Side-chain swaps in a minibinder against a GrlR family protein

The target was a GrlR family regulatory protein from Alcaligenaceae.

Target sequence: MSIEALWSVTFVSTTGKQLTAGNGVIVLETGRILGGDSAFTYVGHYKYDPRADQISASLRIRKYGETDMQSVFGPMYDFELELVGKQLSHDTIRLEGHIKDRPQLQIVIAAQRQAELP

Starting binder sequence: MLLEAVVKYTNTKDEKYRDEAIRLTKEIIREYLKKGDEESRREAENAILAVAVALVKPPSEVAKMLYEEVRKQ

Predicted starting complex, target first:
């Protein structure tokens, strides 16, 4: 299954008592992740390990907007995620992980293929 | 709690947590349909996004299903 595409992402923070969720878009191409939402940019890298059938990724999330919007982790505006997961079908990916060096700050991500790369 | 049900379903795939997450989200949607304010709208949107993550489905499909179910009750 080719992972390279434009994907929509939906994510939820699994920490704390309040439910926080969000969505955005990413492009996966050549081991690179590029994307964002209305308030944050997402920039990083992914690898696929065929022995484990596992995707691993590291992703820098940085606020670029001047809005009052917070991340799904609250008033954190520049942080790195460490993620692992799998492509579940041609059109779906599931990832989970945490903020780098803060394993209690957890997130789950679902992605849906939206378009092939041009 | 909705978040707890979502996490438990994601970790176990036990359908009772999926059913609980759906039930709680419908309650949040009903509250939004009563109040109609921005806060309740955001809470319903967040709940739908969380269920969509748990089910690994497009949020638009989940929203359509849940609003239809709430309105038919």

All structures and binding changes described here were predicted by computation, and none was observed in an experiment.

Trial 1 made Val7Leu and Val56Gly in the starting binder, the first reference. Val7, in helix 1, had rested on target Thr14, and Val56, in a loop, on target Leu88 and Thr92. Together, the swaps yielded a far looser predicted binder. No reliable complex emerged. Glycine may have removed a hydrophobic contact and loosened the loop, but the two swaps could not be judged separately.

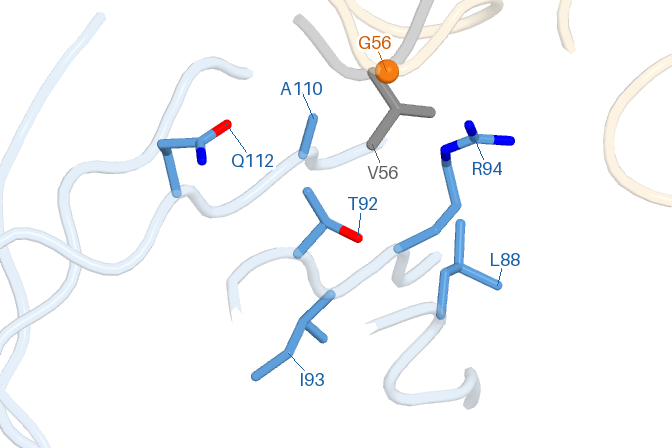
Val56Gly near target Leu88, Thr92 and Arg94, with the old side chain in gray, the new one in orange and target residues in blue. Dashes in these pictures mark polar contacts in a single prediction; the discussion ignores those that don't recur across predictions.

Trial 2 combined Asn46Asp in helix 3 with Pro59Leu in helix 4. The old residues had packed against target Leu19 and Thr10, respectively. The predicted outcome for engagement of the target was a large loss. The binder had no dependable placement. A negative charge beside a leucine, or the loss of a rigid proline near the start of a helix, could have been responsible.

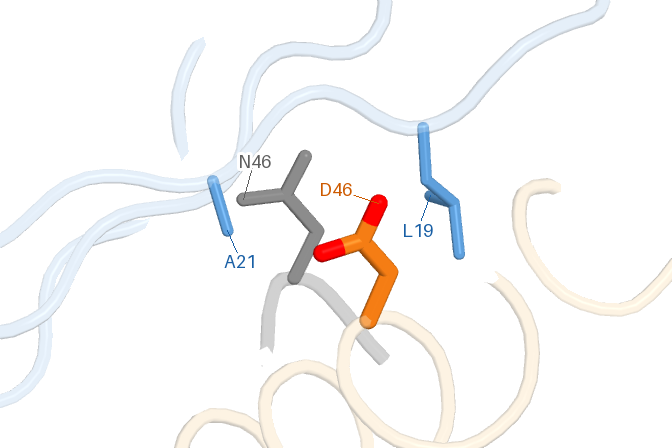
Asn46Asp with target Leu19 and Ala21.

Trial 3 paired Val7Ile with Leu49Val. Val7 had touched target Thr14, while Leu49, in helix 3, had spanned target Thr10, Ala21 and Gly22. The binder bearing both was predicted to engage the target less tightly than the reference. Ile7 moved onto target Gln106 and Val108, Val49 kept only Ala21, and binder Val53 lost target Phe11 and Val12. Valine may have been too short for position 49, and new contacts elsewhere apparently did not compensate.

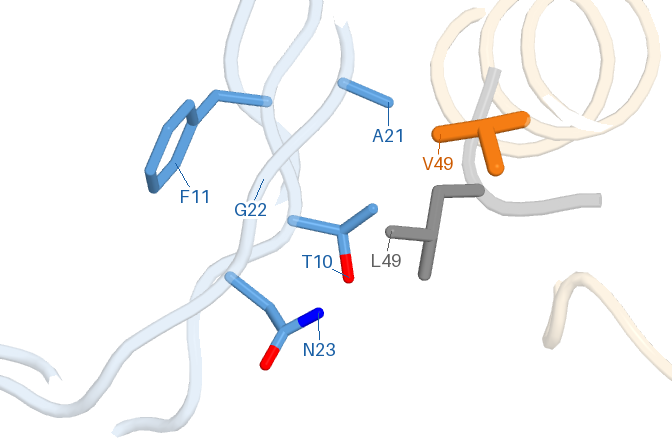
Leu49Val with target Thr10, Ala21 and Gly22.

Trial 4 made Leu3Met in helix 1, where the leucine had lain against target Thr14. In the model, the swap appeared to impair binding. Met3 reached target Val12, Ser13 and Leu19 as well as Thr14, so the contacts alone did not explain the loss. Holding such a flexible side chain still may have cost more than its reach returned.

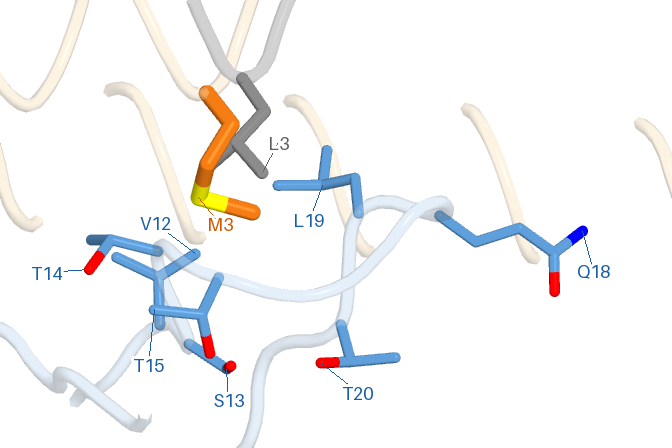
Leu3Met with target Val12, Ser13, Thr14 and Leu19.

Trial 5 made Leu2Phe and Ala50Ser. Both old residues, from helices 1 and 3, had packed on target Leu19. The pair yielded a looser predicted binder. Phe2 stayed on Leu19, but Ser50 only grazed target Val12, Leu19 and Ala21. Binder Leu3 and Val7 left target Thr14, with Leu3 shifting to target Lys17 and Gln18. The phenyl ring may have displaced helix 1, or the hydroxyl may have suited its nonpolar surroundings poorly.

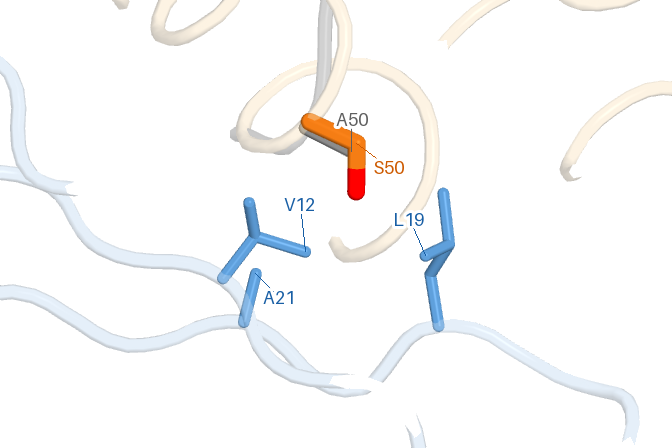
Ala50Ser with target Val12, Leu19 and Ala21.

Trial 6 made Ala50Tyr alone, replacing the methyl group that had sat against target Leu19. The computed outcome for engagement was a large loss. No credible bound arrangement was found. Helix 3 probably lay too close to the target here to admit an aromatic ring.

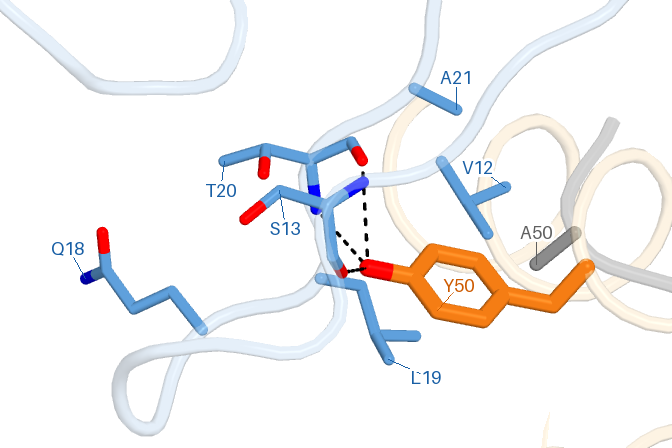
Ala50Tyr with target Val12, Leu19 and Ala21.

Trial 7 made Leu2Tyr, changing another of the binder's contacts with target Leu19. This binder was predicted to engage the target far less tightly than the reference. Its placement was too uncertain for contacts to be read. A larger, partly polar ring may have been a poorer partner for Leu19, though that hardly accounted for the size of the loss.

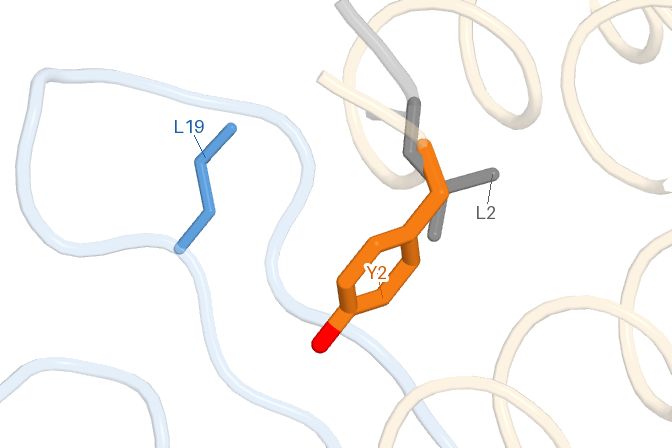
Leu2Tyr with target Leu19.

Trial 8 made Glu43Asn and Leu49Lys, both in helix 3. Glu43 had had no lasting contact with the target, and Leu49 had covered target Thr10, Ala21 and Gly22. The swaps appeared to improve predicted binding, and both were carried into a new reference. Lys49 kept that packing and added a hydrogen bond to target Asn23, while Asn43 remained out of contact. Lysine's hydrocarbon stem could plausibly stand in for leucine while its amine reached a polar partner. Removing the charge at position 43 may also have contributed.

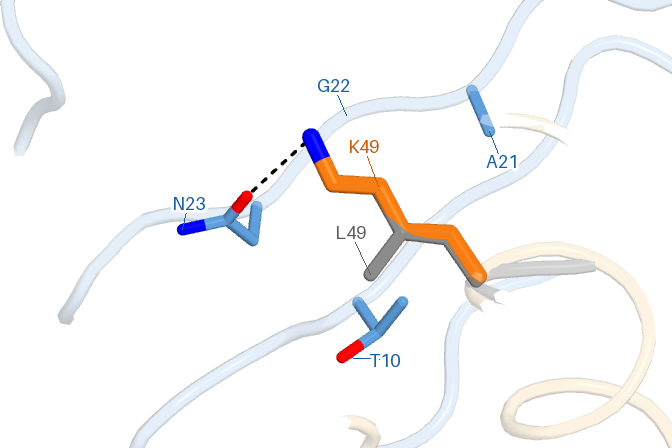
Leu49Lys with target Thr10, Ala21, Gly22 and Asn23.

Trial 9 returned to Leu2Tyr, now with Ala54Met in helix 3. Leu2 had touched target Leu19, and Ala54 had made no consistent contact. Applied to the new reference, the swaps yielded a looser predicted binder. This time Tyr2 did settle on Leu19, and Met54 just brushed target Arg94. Tyrosine could therefore be accommodated, but neither larger side chain seemed to add useful packing.

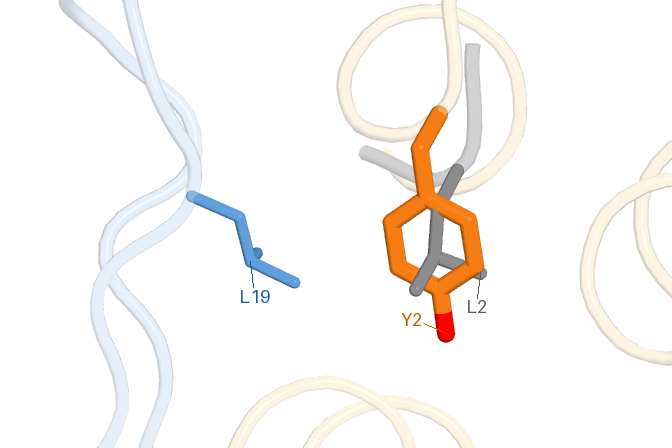
Leu2Tyr with target Leu19.

Trial 10 made Ala47Met and Ala52Met in helix 3, where the alanines had lightly touched target Leu19 and Ala110, respectively. The modelled outcome for engagement was a large loss. The complex could not be placed with confidence. One or both methionines may have crowded the interface or disturbed the binder's own helical packing.

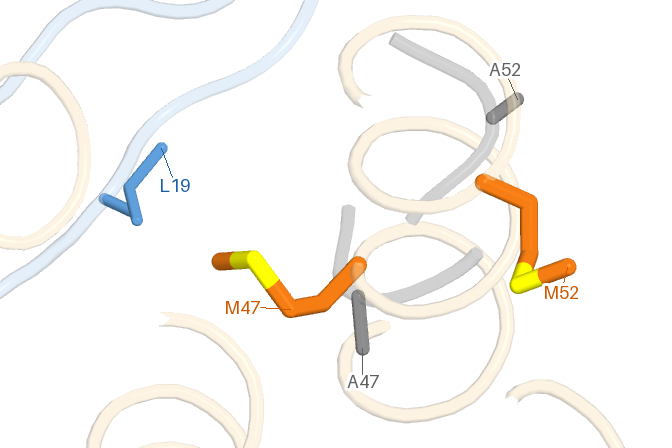
Ala47Met and Ala52Met with target Leu19.

Trial 11 combined Val7Gln with Val53Tyr. Val7 had lain on target Thr14, and Val53, in helix 3, had nested among target Thr10, Phe11, Val12 and Val108. The resulting binder was predicted to engage the target less tightly than the reference. Gln7 only skimmed Thr14. Tyr53 gave up Thr10 and Phe11, gained target Arg94, Ile109 and Ala110, and hydrogen-bonded to Arg94 through its backbone. Binder Asn46 and Ala54 also gained hydrogen bonds, but Val56 lost target Leu88. The ring may have traded a close fit for a broader, poorer one, although Gln7 could have shared the cost.

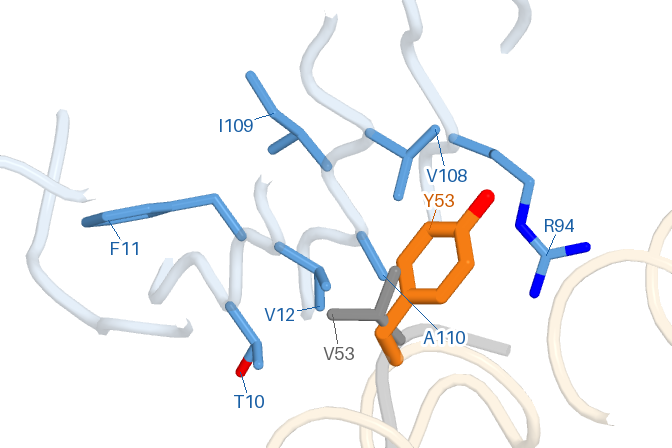
Val53Tyr with target Thr10, Phe11, Val12, Arg94 and Val108.

Trial 12 made Leu3Ile. In this reference, Leu3 had contacted target Thr14 and Leu19. The swap appeared to have essentially no effect on predicted binding and was not kept. Ile3 held both contacts and added target Val12, while binder Leu2 slipped off Leu19. The gain and the loss may have cancelled.

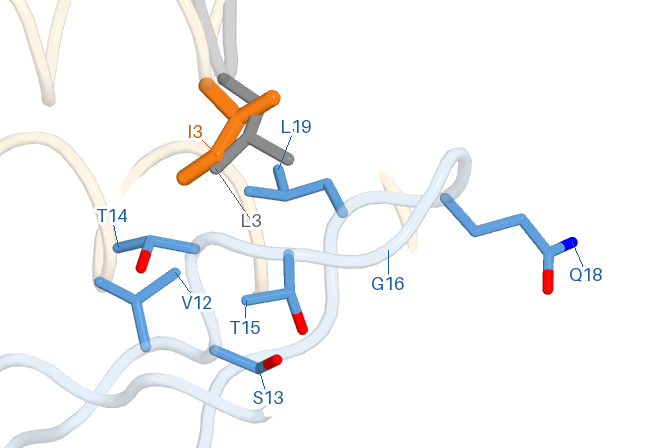
Leu3Ile with target Val12, Thr14 and Leu19.

Trial 13 made Lys57Arg in the loop after helix 3, where the lysine had only grazed target Gln112. It yielded a binder predicted to be about equivalent to the reference, which stayed in place. Arg57 touched Gln112 just as lightly. Exchanging long, positive side chains at the rim probably changed little that the target could sense.

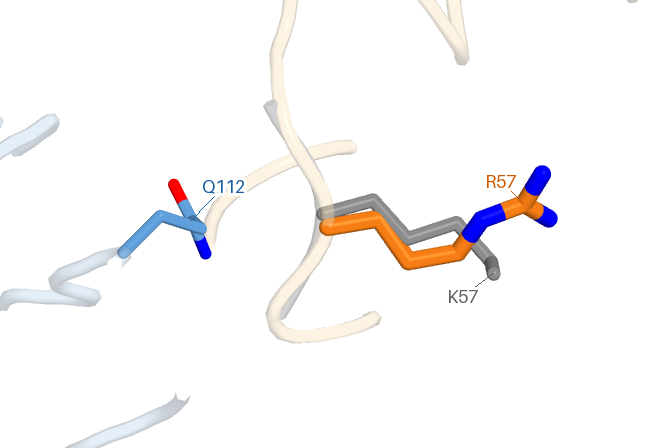
Lys57Arg with target Gln112.

Trial 14 made Lys49Thr and Ala50Val. Lys49 had packed on target Thr10, Ala21 and Gly22 and bonded to Asn23, while Ala50 had met target Leu19. The predicted outcome for engagement was a large loss. No trustworthy complex was obtained. Threonine was probably too short to reach Asn23, and valine may have been too wide for position 50. Both also branch next to the backbone, which tends to destabilize a helix.

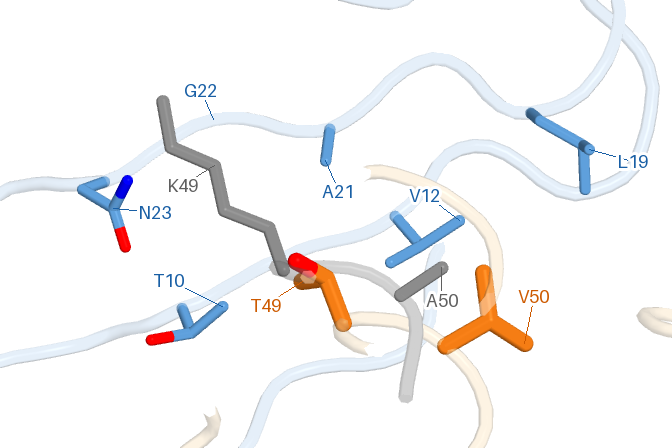
Lys49Thr and Ala50Val with target Thr10, Leu19, Ala21 and Asn23.

Trial 15 paired Leu3Val with Ala47Leu. Leu3 had rested on target Thr14 and Leu19, and Ala47 had been in slight contact with Leu19. The binder bearing them was predicted to engage the target far less tightly than the reference. Its position on the target was unresolved. Valine may have underfilled position 3, and the loss was the second to accompany a larger residue at position 47, though neither enlargement was tested alone.

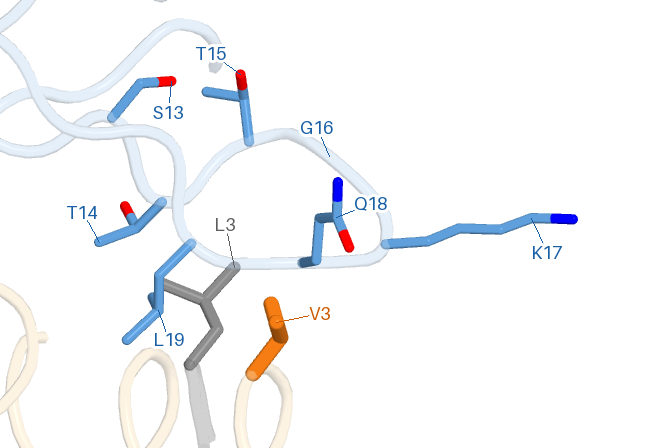
Leu3Val with target Thr14 and Leu19.

Trial 16 made Lys49Leu and Val56Thr. Lys49 had supplied packing and the hydrogen bond to target Asn23, and Val56 had leaned on target Leu88 and Thr92. The pair appeared to impair binding in the model. Leu49 kept the packing but lost the bond. Thr56 exchanged its packing for a hydrogen bond to target Arg94, which the backbone of binder Val53 also engaged. These new bonds apparently did not repay what was lost at the two positions.

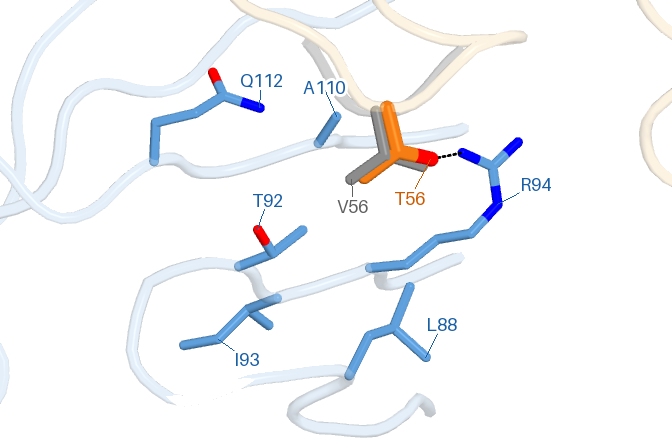
Val56Thr with target Leu88, Thr92 and Arg94.

Trial 17 made Leu3Phe, again replacing the leucine on target Thr14 and Leu19. The swap yielded a tighter predicted binder, which became the reference. Phe3 lay across target Val12, Ser13, Thr14 and Gln106. Binder Lys49 gained packing on target Asn23 and Val53 on target Ile109 and Ala110, while Val7 left Thr14. A flat, rigid ring probably covered these strands better than the aliphatic side chains had, and may have helped helix 3 settle.

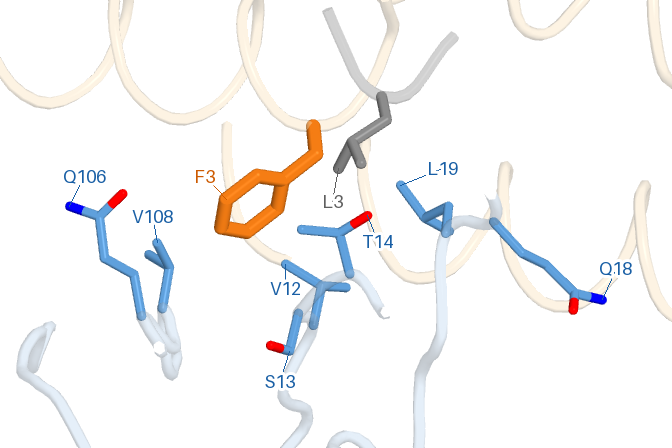
Leu3Phe with target Val12, Ser13, Thr14 and Gln106.

Trial 18 made Val7Leu and Ala47Gly. By then Val7 only brushed target Val108, and Ala47 only brushed target Leu19. The computed outcome for engagement was an improvement, and both swaps entered the reference. Leu7 lightly touched target Gln106 and Val108, and Gly47 still grazed Leu19. Such faint contacts did not explain the gain. Leucine may have stabilized helix 1, or glycine may have allowed helix 3 a closer approach.

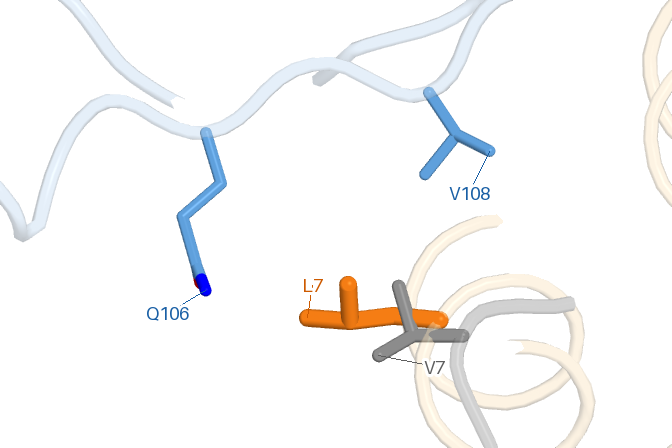
Val7Leu with target Gln106 and Val108.

Trial 19 made Leu55His at the end of helix 3, where the leucine had made marginal contact with target Arg94. This binder was predicted to engage the target less tightly than the reference. His55 had no persistent target contact, although the backbone of binder Val56 gained a hydrogen bond to target Gln112. The leucine may have mattered mainly to the binder's own packing.

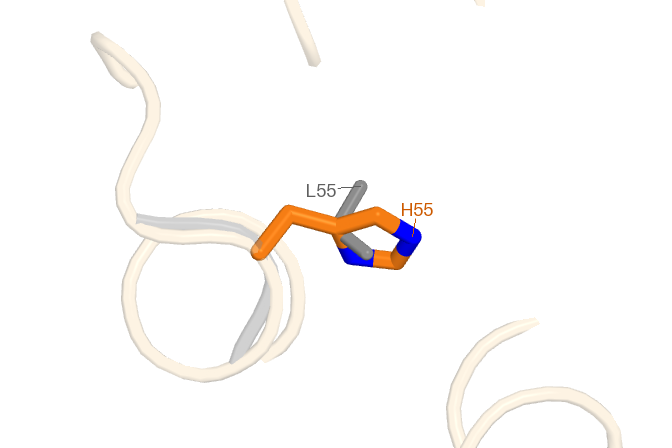
Leu55His, with no target residue near enough to be drawn.

The best design overall came from trial 18 and carried Leu3Phe, Val7Leu, Glu43Asn, Ala47Gly and Leu49Lys. It was predicted to bind far better than the starting binder, with a confidently modelled interface.

Final binder sequence: MLFEAVLKYTNTKDEKYRDEAIRLTKEIIREYLKKGDEESRRNAENGIKAVAVALVKPPSEVAKMLYEEVRKQ

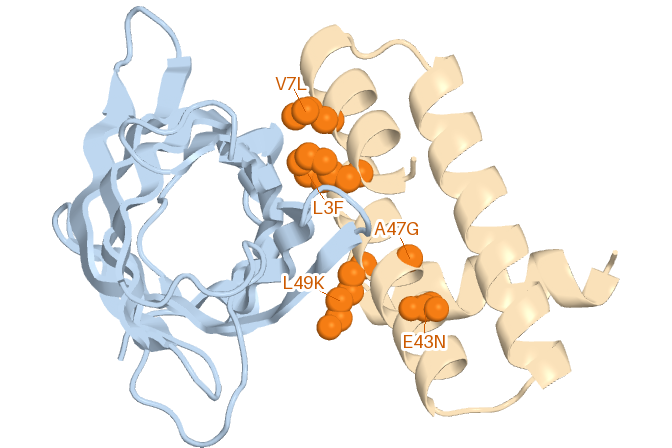
The whole final complex, with the target in pale blue, the binder in pale orange and the side chains that differ from the start as orange spheres.

The predictions favored close, mostly nonpolar packing across the target's strands. Binder position 3 did best with phenylalanine over target Val12 to Thr14 and Gln106, the only gain traced to a single swap. Position 49 favored lysine, long enough to cover target Thr10 and Ala21 and bond to Asn23. Compact, hydrophobic Val53 sat centrally against target Thr10 to Val12 and Val108 to Ala110, and its backbone and that of Ala54 bonded to target Arg94. Binder Val56 supplied nonpolar contact with target Leu88, Thr92 and Arg94, while Leu2 and a small Ala50 held target Leu19. Binder Thr10, Asn46, Pro58 and Pro59 completed the interface.

The predictions disfavored bulk at binder positions 47 and 50, aromatic rings at 2 and 53, methionine at 3, short branched residues at 49, histidine at 55, and glycine or threonine at 56. Many of these preferences rested on paired swaps and so remained tentative. Additional contacts or hydrogen bonds often failed to improve predicted binding when existing packing was given up for them.